# Mutating a minibinder against a VapC ribonuclease

The target is a VapC toxin family PIN domain ribonuclease from unclassified Bacteroidota.

Target sequence: MTYGFDTGFFYRLLDNPDAEAHVREIWAEVLHGTATGVLSFLVCFELYRHGLRGSLPREQTETLVADLPKACRVTPVSSLARCERTARLAHGNGLSMADAFILEAALDHRAERIYTTDADMQRYEGDDLEIVLL

Starting binder sequence: SEEDEEDEKFLEELLEELEKLHDKILEVMEEIEEAFESGDEKKEKRLFKKLQELANEFEKNFQLLVEFWPKVQARRKAKKKQ

Computed backbone of the complex, before any changes:
Amino acid sequence: MTYGFDTGFFYRLLDNPDAEAHVREIWAEVLHGTATGVLSFLVCFELYRHGLRGSLPREQTETLVADLPKACRVTPVSSLARCERTARLAHGNGLSMADAFILEAALDHRAERIYTTDADMQRYEGDDLEIVLL
Amino acid sequence: SEEDEEDEKFLEELLEELEKLHDKILEVMEEIEEAFESGDEKKEKRLFKKLQELANEFEKNFQLLVEFWPKVQARRKAKKKQ
């Protein structure tokens, strides 16, 4: 199984991990290698920024961010074709820049699901992956 | 120590550059949306190239951050125990 994640998933994991058993269980699949995680570089950057600037619990965020490149595929969007695809996904589905990059990364890695806290992601109606709203 | 201060300064400089690139990527994506709405295909292609250039530059700086971060984290943990 290959899962995409947005930043909201990690905010839930960091904010109240004891009350979010299902979020912890999904993340445990990735940490144990039974699932592969796919991230946009923007998700990683947002977590670094908030952790370093004090918006999130610093030590927990720093630990998570250090683990992300080890546990997940952090995908750059460096080819012209992928940049065009990202832009067209944003336009065609009415998605923000961040959501479009997340969606494109998941599609590029043939993810089965994206776990998100953003209902706007459900505007994507393709049959090739499931949008799971948390 | 001087090494700790240099590491923190380098980290802050990387974050500032990444913030700048992030804002430029956001701006280009908004320009692309406008180009799509106007149907200006020549502008679309130019902006896709600009987005690629910004994304490449972002990735280079982000990779430096990823490689550097564990070093900073280890030093912070060692200091806290002292």

All structures and binding changes described here are computed predictions, unconfirmed by measurement.

1. In the binder's first helix, Glu19 lies against target Phe45 and forms a salt bridge with target Arg49, while Glu33 hydrogen-bonds to target His91. If a variant with E19M and E33D were made, would it lose grip on the target? No, its predicted grip stays about the same. Met19 touches the same residues without the salt bridge, and Asp33 keeps the hydrogen bond, so both may be adequate stand-ins. The starting sequence remains the working design.

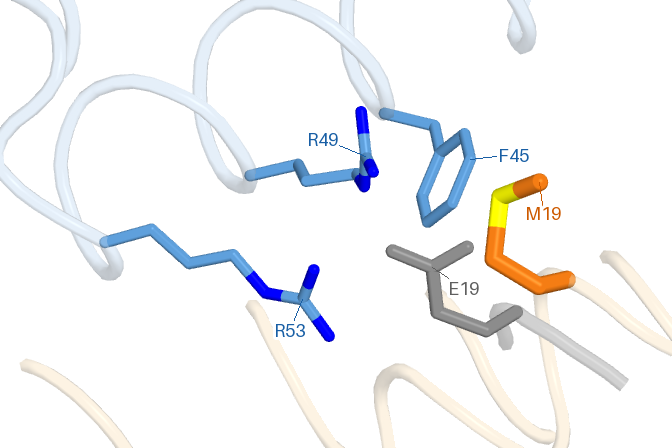
E19M beside target Phe45, Arg49 and Arg53, with the old side chain gray, the new one orange and target residues blue. Only one of the repeated predictions is pictured each time, with dashes for its possible hydrogen bonds; the description keeps to bonds found in a majority of the models.

2. Leu15 and Leu18, also in the binder's first helix, rest on target Leu52 and Phe45 respectively. If we introduced L15R and L18A, should we expect the binder to improve? Yes, improvement is expected, and this becomes the working design. The binder shifts position: Arg15 meets target Leu52 and forms a salt bridge with target Glu62, despite touching the like-charged target Arg58, while Ala18 meets target Tyr48. The charge pair and reduced bulk may both help, but neither mutation can be credited alone.

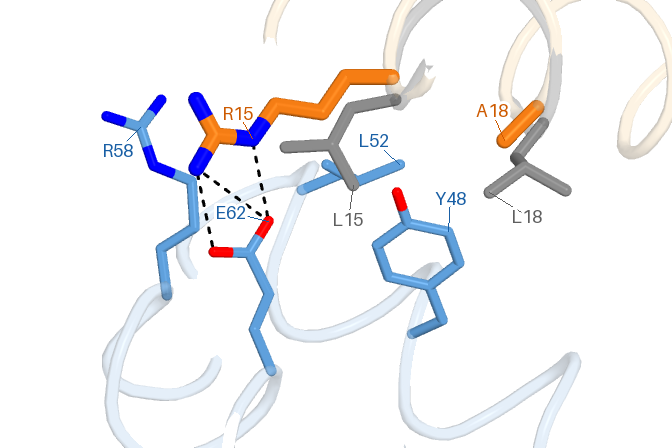
L15R and L18A with target Tyr48, Leu52, Arg58 and Glu62, the old binder overlaid on the new pose.

3. Binder His22 sits among target Phe45, Tyr48 and Arg49, hydrogen-bonding to the Phe45 backbone. Is the interaction likely to be reinforced by H22Y? No, it is predicted to be left as is, and His22 stays. Tyr22 hydrogen-bonds to target Glu46 and reaches target Leu42, but binder Leu26 loses touch with target Phe45 and Arg49. The gains and losses may cancel.

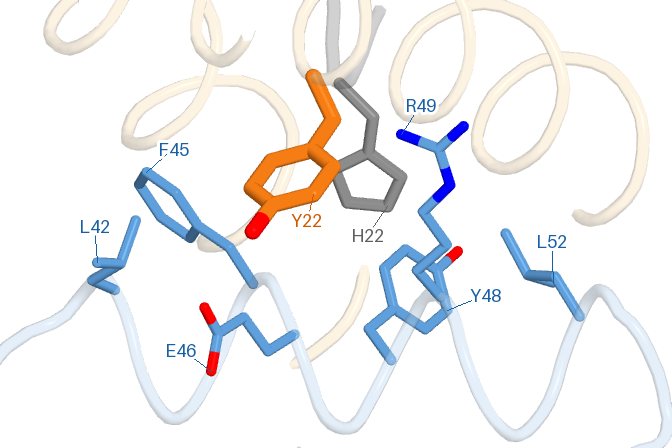
H22Y among target Leu42, Phe45, Glu46, Tyr48, Arg49 and Leu52.

4. Leu14, in the binder's first helix, only grazes target Tyr48. If the L14W variant were made, would it lose grip? Yes, its modelled grip loosens greatly, so Leu14 stays. Trp14 reaches target Phe45 and Tyr48, but binder Ala18 and Glu19 lose their contacts with target Tyr48 and Leu52. The large ring probably disturbs the seating of its neighbours.

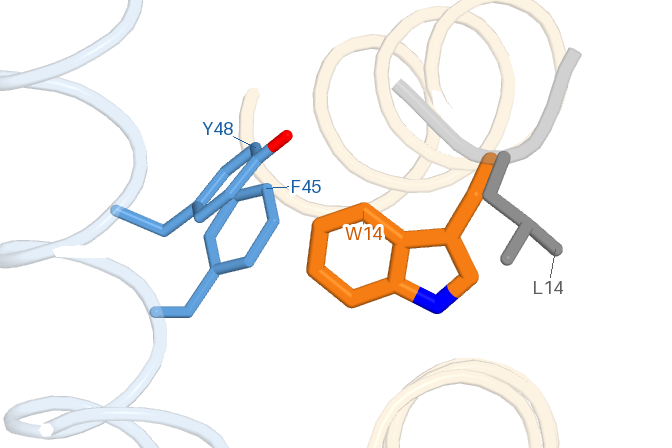
L14W beside target Phe45 and Tyr48.

5. In the binder's second helix, Ala55 nestles against target Val77 and Ser78, and Val66 brushes target Ala66 and Pro69. If we introduced A55R and V66F, should we expect improvement? No, a steep decline is expected, and neither is kept. The binder cannot be placed reliably, so its new contacts are unknown. Crowding is plausible, though either larger side chain could be responsible.

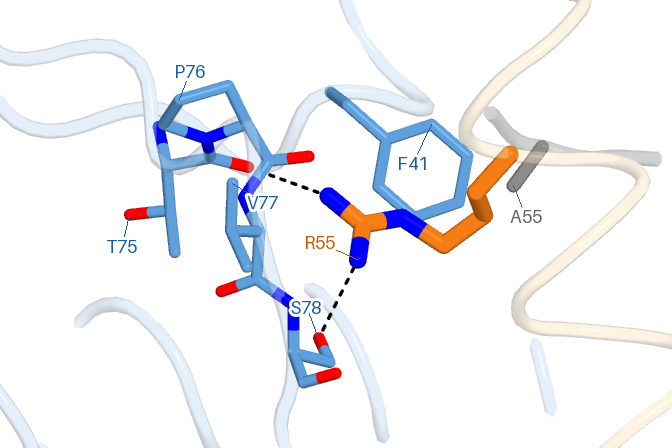
A55R with target Phe41, Thr75, Pro76, Val77 and Ser78.

6. Phe48, in the binder's second helix, leans on target Glu84 and Ala87. Is the interaction likely to be reinforced by F48K? No, the prediction is essentially unchanged, and the working design stands. Lys48 touches target Glu84 without forming a salt bridge. The aromatic ring appears dispensable here.

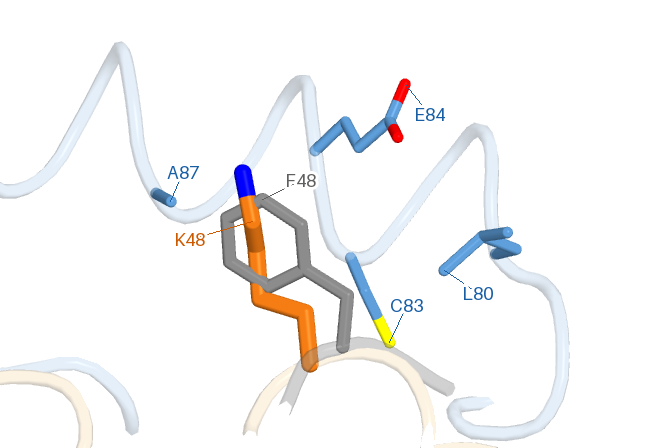
F48K near target Leu80, Cys83, Glu84 and Ala87.

7. Glu59, in the binder's second helix, touches target Phe41 and Pro76 and hydrogen-bonds to a target loop, through the Val77 and Ser78 backbone and the Ser78 side chain. Would an E59D variant lose grip? Yes, its grip is predicted to loosen, so glutamate stays. Asp59 makes no lasting contact with the target. It has the same charge but is one carbon shorter, which suggests that reach matters.

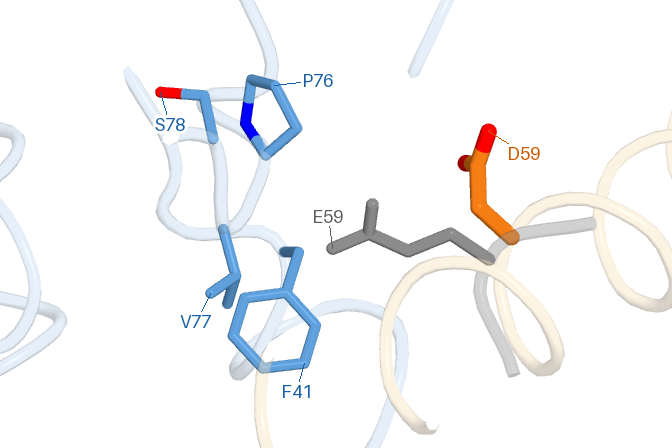
E59D with target Phe41, Pro76, Val77 and Ser78.

8. Binder Ala18 lies against target Tyr48. If we introduced A18W, should we expect the binder to improve? No, a decline is expected, and alanine is retained. Trp18 still touches that tyrosine, but binder His22 loses both its contact there and its bond to the target Phe45 backbone. The bulk seems to unsettle the helix, despite a new salt bridge between binder Glu19 and target Arg49.

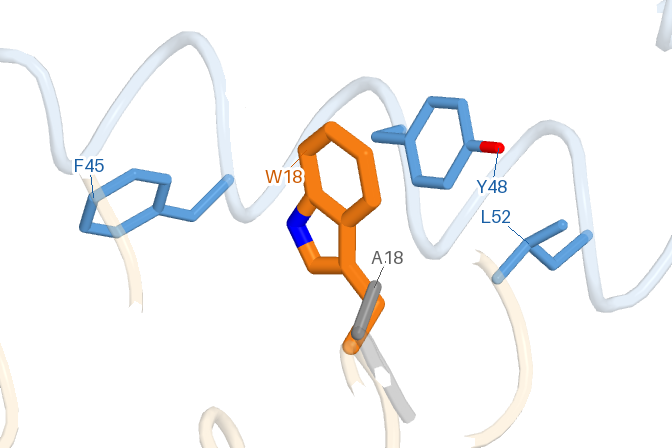
A18W beside target Phe45, Tyr48 and Leu52.

9. Binder Ala55 sets its methyl group against target Val77 and Ser78. Is the interaction likely to be reinforced by A55V? No, it is predicted to be severely undermined, so Ala55 stays. Val55 touches target Phe41 and Val77, while binder Glu59 loses its bond to the Val77 backbone. Even a modestly larger, branched side chain may wedge the helix away from this loop.

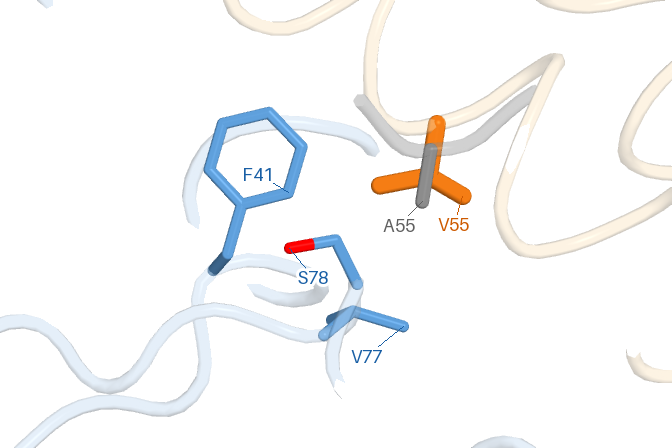
A55V beside target Phe41, Val77 and Ser78.

10. Binder Arg15 touches target Leu52 and Arg58 and pairs with target Glu62, while binder Asp23 forms a salt bridge with target Arg49. If a variant with R15Q and D23N were made, would it lose grip? Yes, its computed grip loosens, and both mutations are dropped. The binder shifts, Gln15 hydrogen-bonds to target Tyr48, and Asn23 has no stable partner. Losing the salt bridges is a likely cause, though their shares cannot be separated.

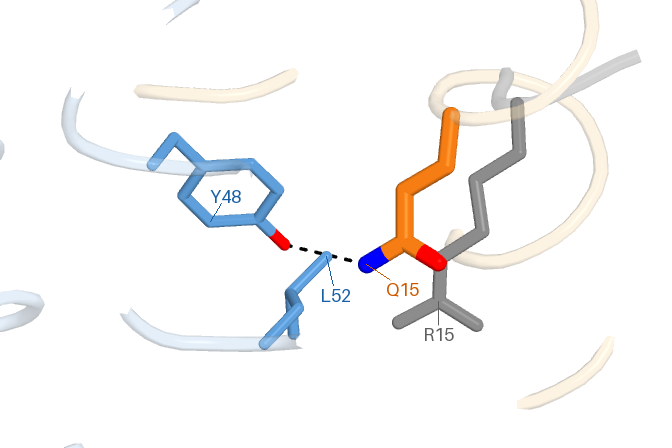
R15Q with target Tyr48 and Leu52, the old binder overlaid on the new pose.

11. Binder Phe48 contacts Glu84 and Ala87 on a target helix. If we introduced F48I, should we expect the binder to improve? Yes, improvement is expected, and F48I joins the working design. Ile48 fits against target Cys83 and Ala87, and binder Phe36 gains contact with target Ala90 and Met97. A compact nonpolar side chain may let this end settle better than either phenylalanine or lysine does.

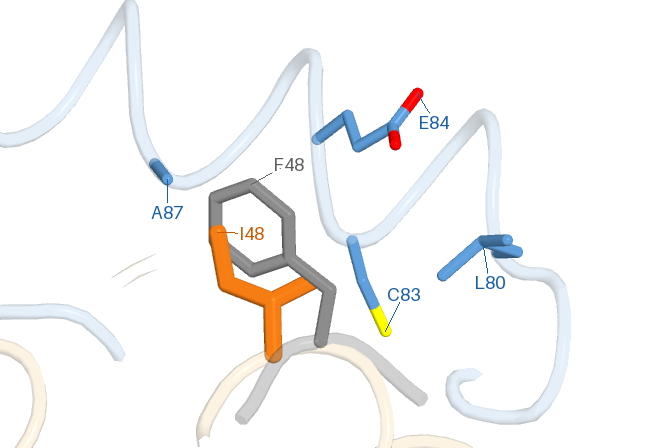
F48I near target Leu80, Cys83, Glu84 and Ala87.

12. With binder Ile48 in place, His22 still touches target Phe45, Tyr48 and Arg49 and bonds to the Phe45 backbone. Is the interaction likely to be reinforced by H22Y in this setting? No, it is predicted to be undermined, and histidine stays. Tyr22 again trades the backbone bond for one to target Glu46, while binder Ala18 and Glu19 slip off target Tyr48 and Leu52. Those losses may explain why a previously neutral mutation now carries a cost.

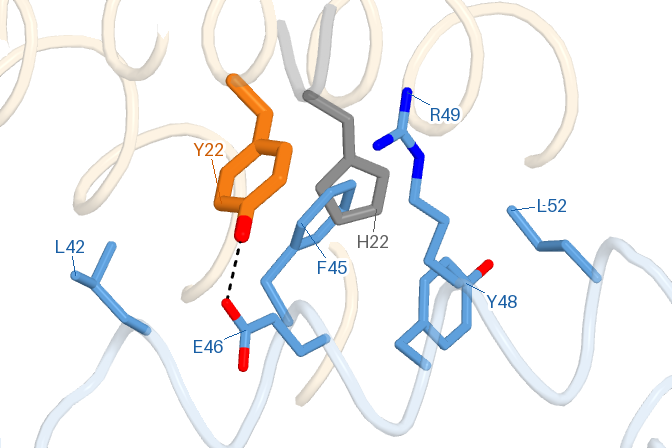
H22Y with target Leu42, Phe45, Glu46, Tyr48, Arg49 and Leu52.

13. Asn56, in the binder's second helix, just skims target Ser78. If the N56A variant were made, would it lose grip? No, its predicted grip stays about the same, and the mutation is not adopted. Ala56 makes equally light contact, so this position probably contributes little.

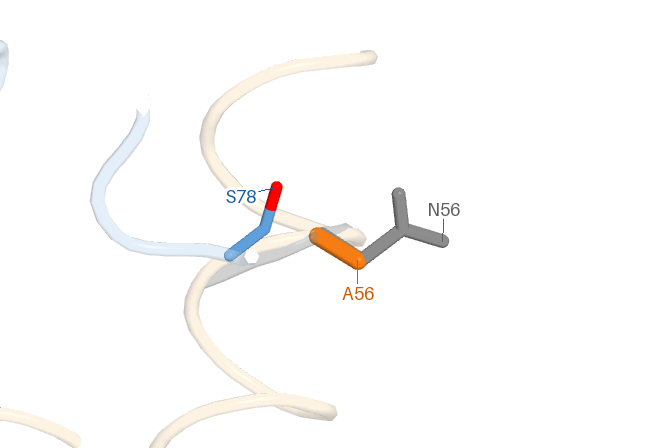
N56A beside target Ser78.

14. Phe62, in the binder's second helix, is surrounded by target Phe41, Cys44, Tyr48 and Val65. If we introduced F62Y, should we expect improvement? No, a decline is expected, so Phe62 stays. Tyr62 keeps those neighbours and hydrogen-bonds to the target Val65 backbone, but binder His22 loses its own backbone bond to target Phe45. Fitting a hydroxyl into this largely nonpolar site may cost more than the new bond repays.

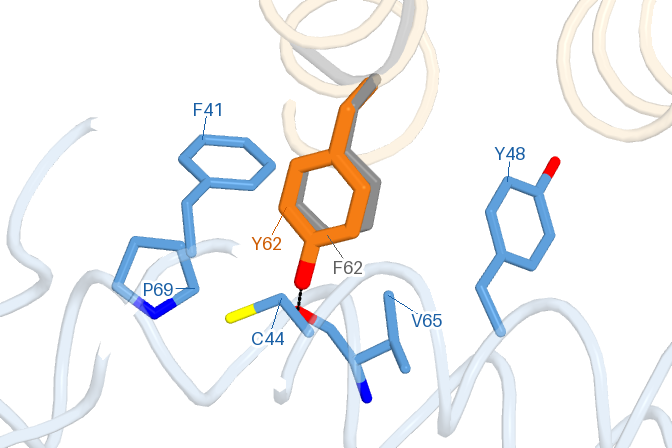
F62Y among target Phe41, Cys44, Tyr48, Val65 and Pro69.

15. Glu37, late in the binder's first helix, has no persistent target contact. Is the interaction likely to be reinforced by E37G? No, it is predicted to be left as is, and the working design stands. Gly37 scarcely reaches target His91, consistent with a peripheral position.

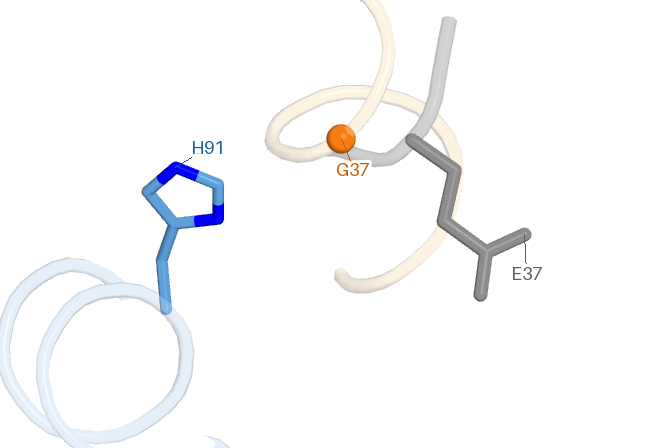
E37G near target His91.

16. Binder Leu26 rests on target Phe45 and Arg49, while binder Glu59 hydrogen-bonds to target Val77 and Ser78. Would a variant with L26H and E59R lose grip? Yes, its modelled grip loosens sharply, and neither mutation is kept. His26 bonds to target Glu46 in place of the old packing, and Arg59 touches target Val77 without bonding to the loop. The lost loop bonds probably matter, as with E59D, but L26H may contribute too.

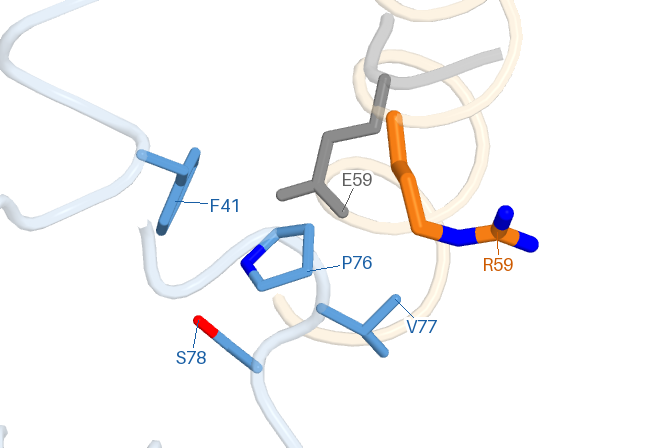
E59R with target Phe41, Pro76, Val77 and Ser78.

17. Binder Glu33 now touches target Ser96 and Met97 and hydrogen-bonds to the Met97 backbone. If we introduced E33D alone, should we expect improvement? No, no meaningful change is expected, and Glu33 stays. Asp33 keeps the backbone bond and the contact with target Ser96, so the shorter acid apparently reaches far enough here.

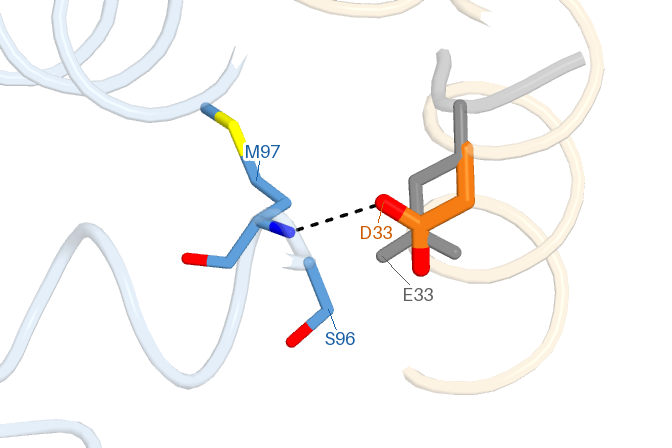
E33D beside target Ser96 and Met97.

18. In the binder's first helix, Ile25 touches target Phe45, and Glu33 meets target Ser96 and Met97. Is the interaction likely to be reinforced by I25V with E33D? No, it is predicted to stay much the same, and neither is adopted. Val25 still touches target Phe45 and Asp33 keeps the backbone bond, suggesting that the trimmed side chains preserve what matters.

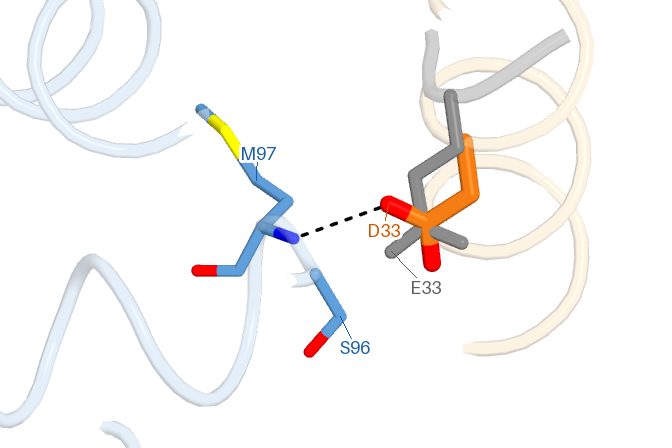
E33D, from the paired design, with target Ser96 and Met97.

The best design overall carries L15R, L18A and F48I, from designs 2 and 11, and is predicted to bind far better than the starting binder.

Final binder sequence: SEEDEEDEKFLEELREEAEKLHDKILEVMEEIEEAFESGDEKKEKRLIKKLQELANEFEKNFQLLVEFWPKVQARRKAKKKQ

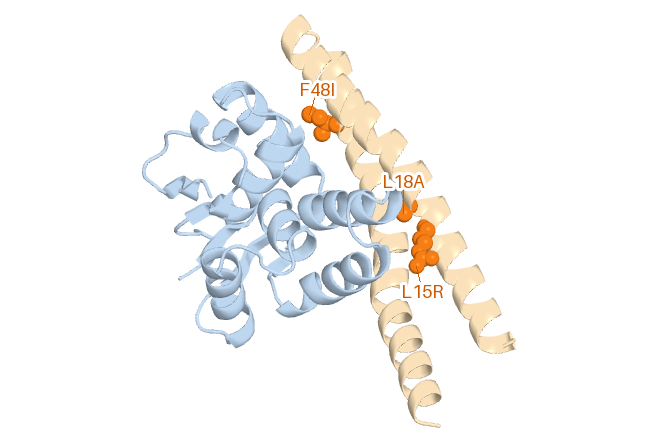
The whole final complex, with the target pale blue, the binder pale orange and side chains that differ from the start as orange spheres.

What does this target want from a binder? Along the target helix bearing Phe41, Phe45, Tyr48 and Leu52, the predictions favor a largely nonpolar face, supplied by binder Ile25, Leu26, Met29, Phe58 and Phe62, with His22 adding a hydrogen bond to the target backbone. They favor arginine at binder position 15, within reach of target Glu62, together with alanine at 18. Near target Cys83 and Ala87, they favor a compact nonpolar isoleucine at binder position 48, with binder Phe36 covering target Ala90 and Met97.

The target loop from Pro76 to Ser78 appears especially demanding: the predictions favor a tiny alanine at binder position 55 and the full reach of glutamate at 59. Binder positions 33, 37 and 56 tolerate the smaller residues tried. The predictions argue against tryptophan at binder position 14 or 18, tyrosine at 22 or 62, extra bulk at 55, a shorter acid at 59, and neutralizing 15 and 23 together. A new contact seems of little value when it displaces those already in place.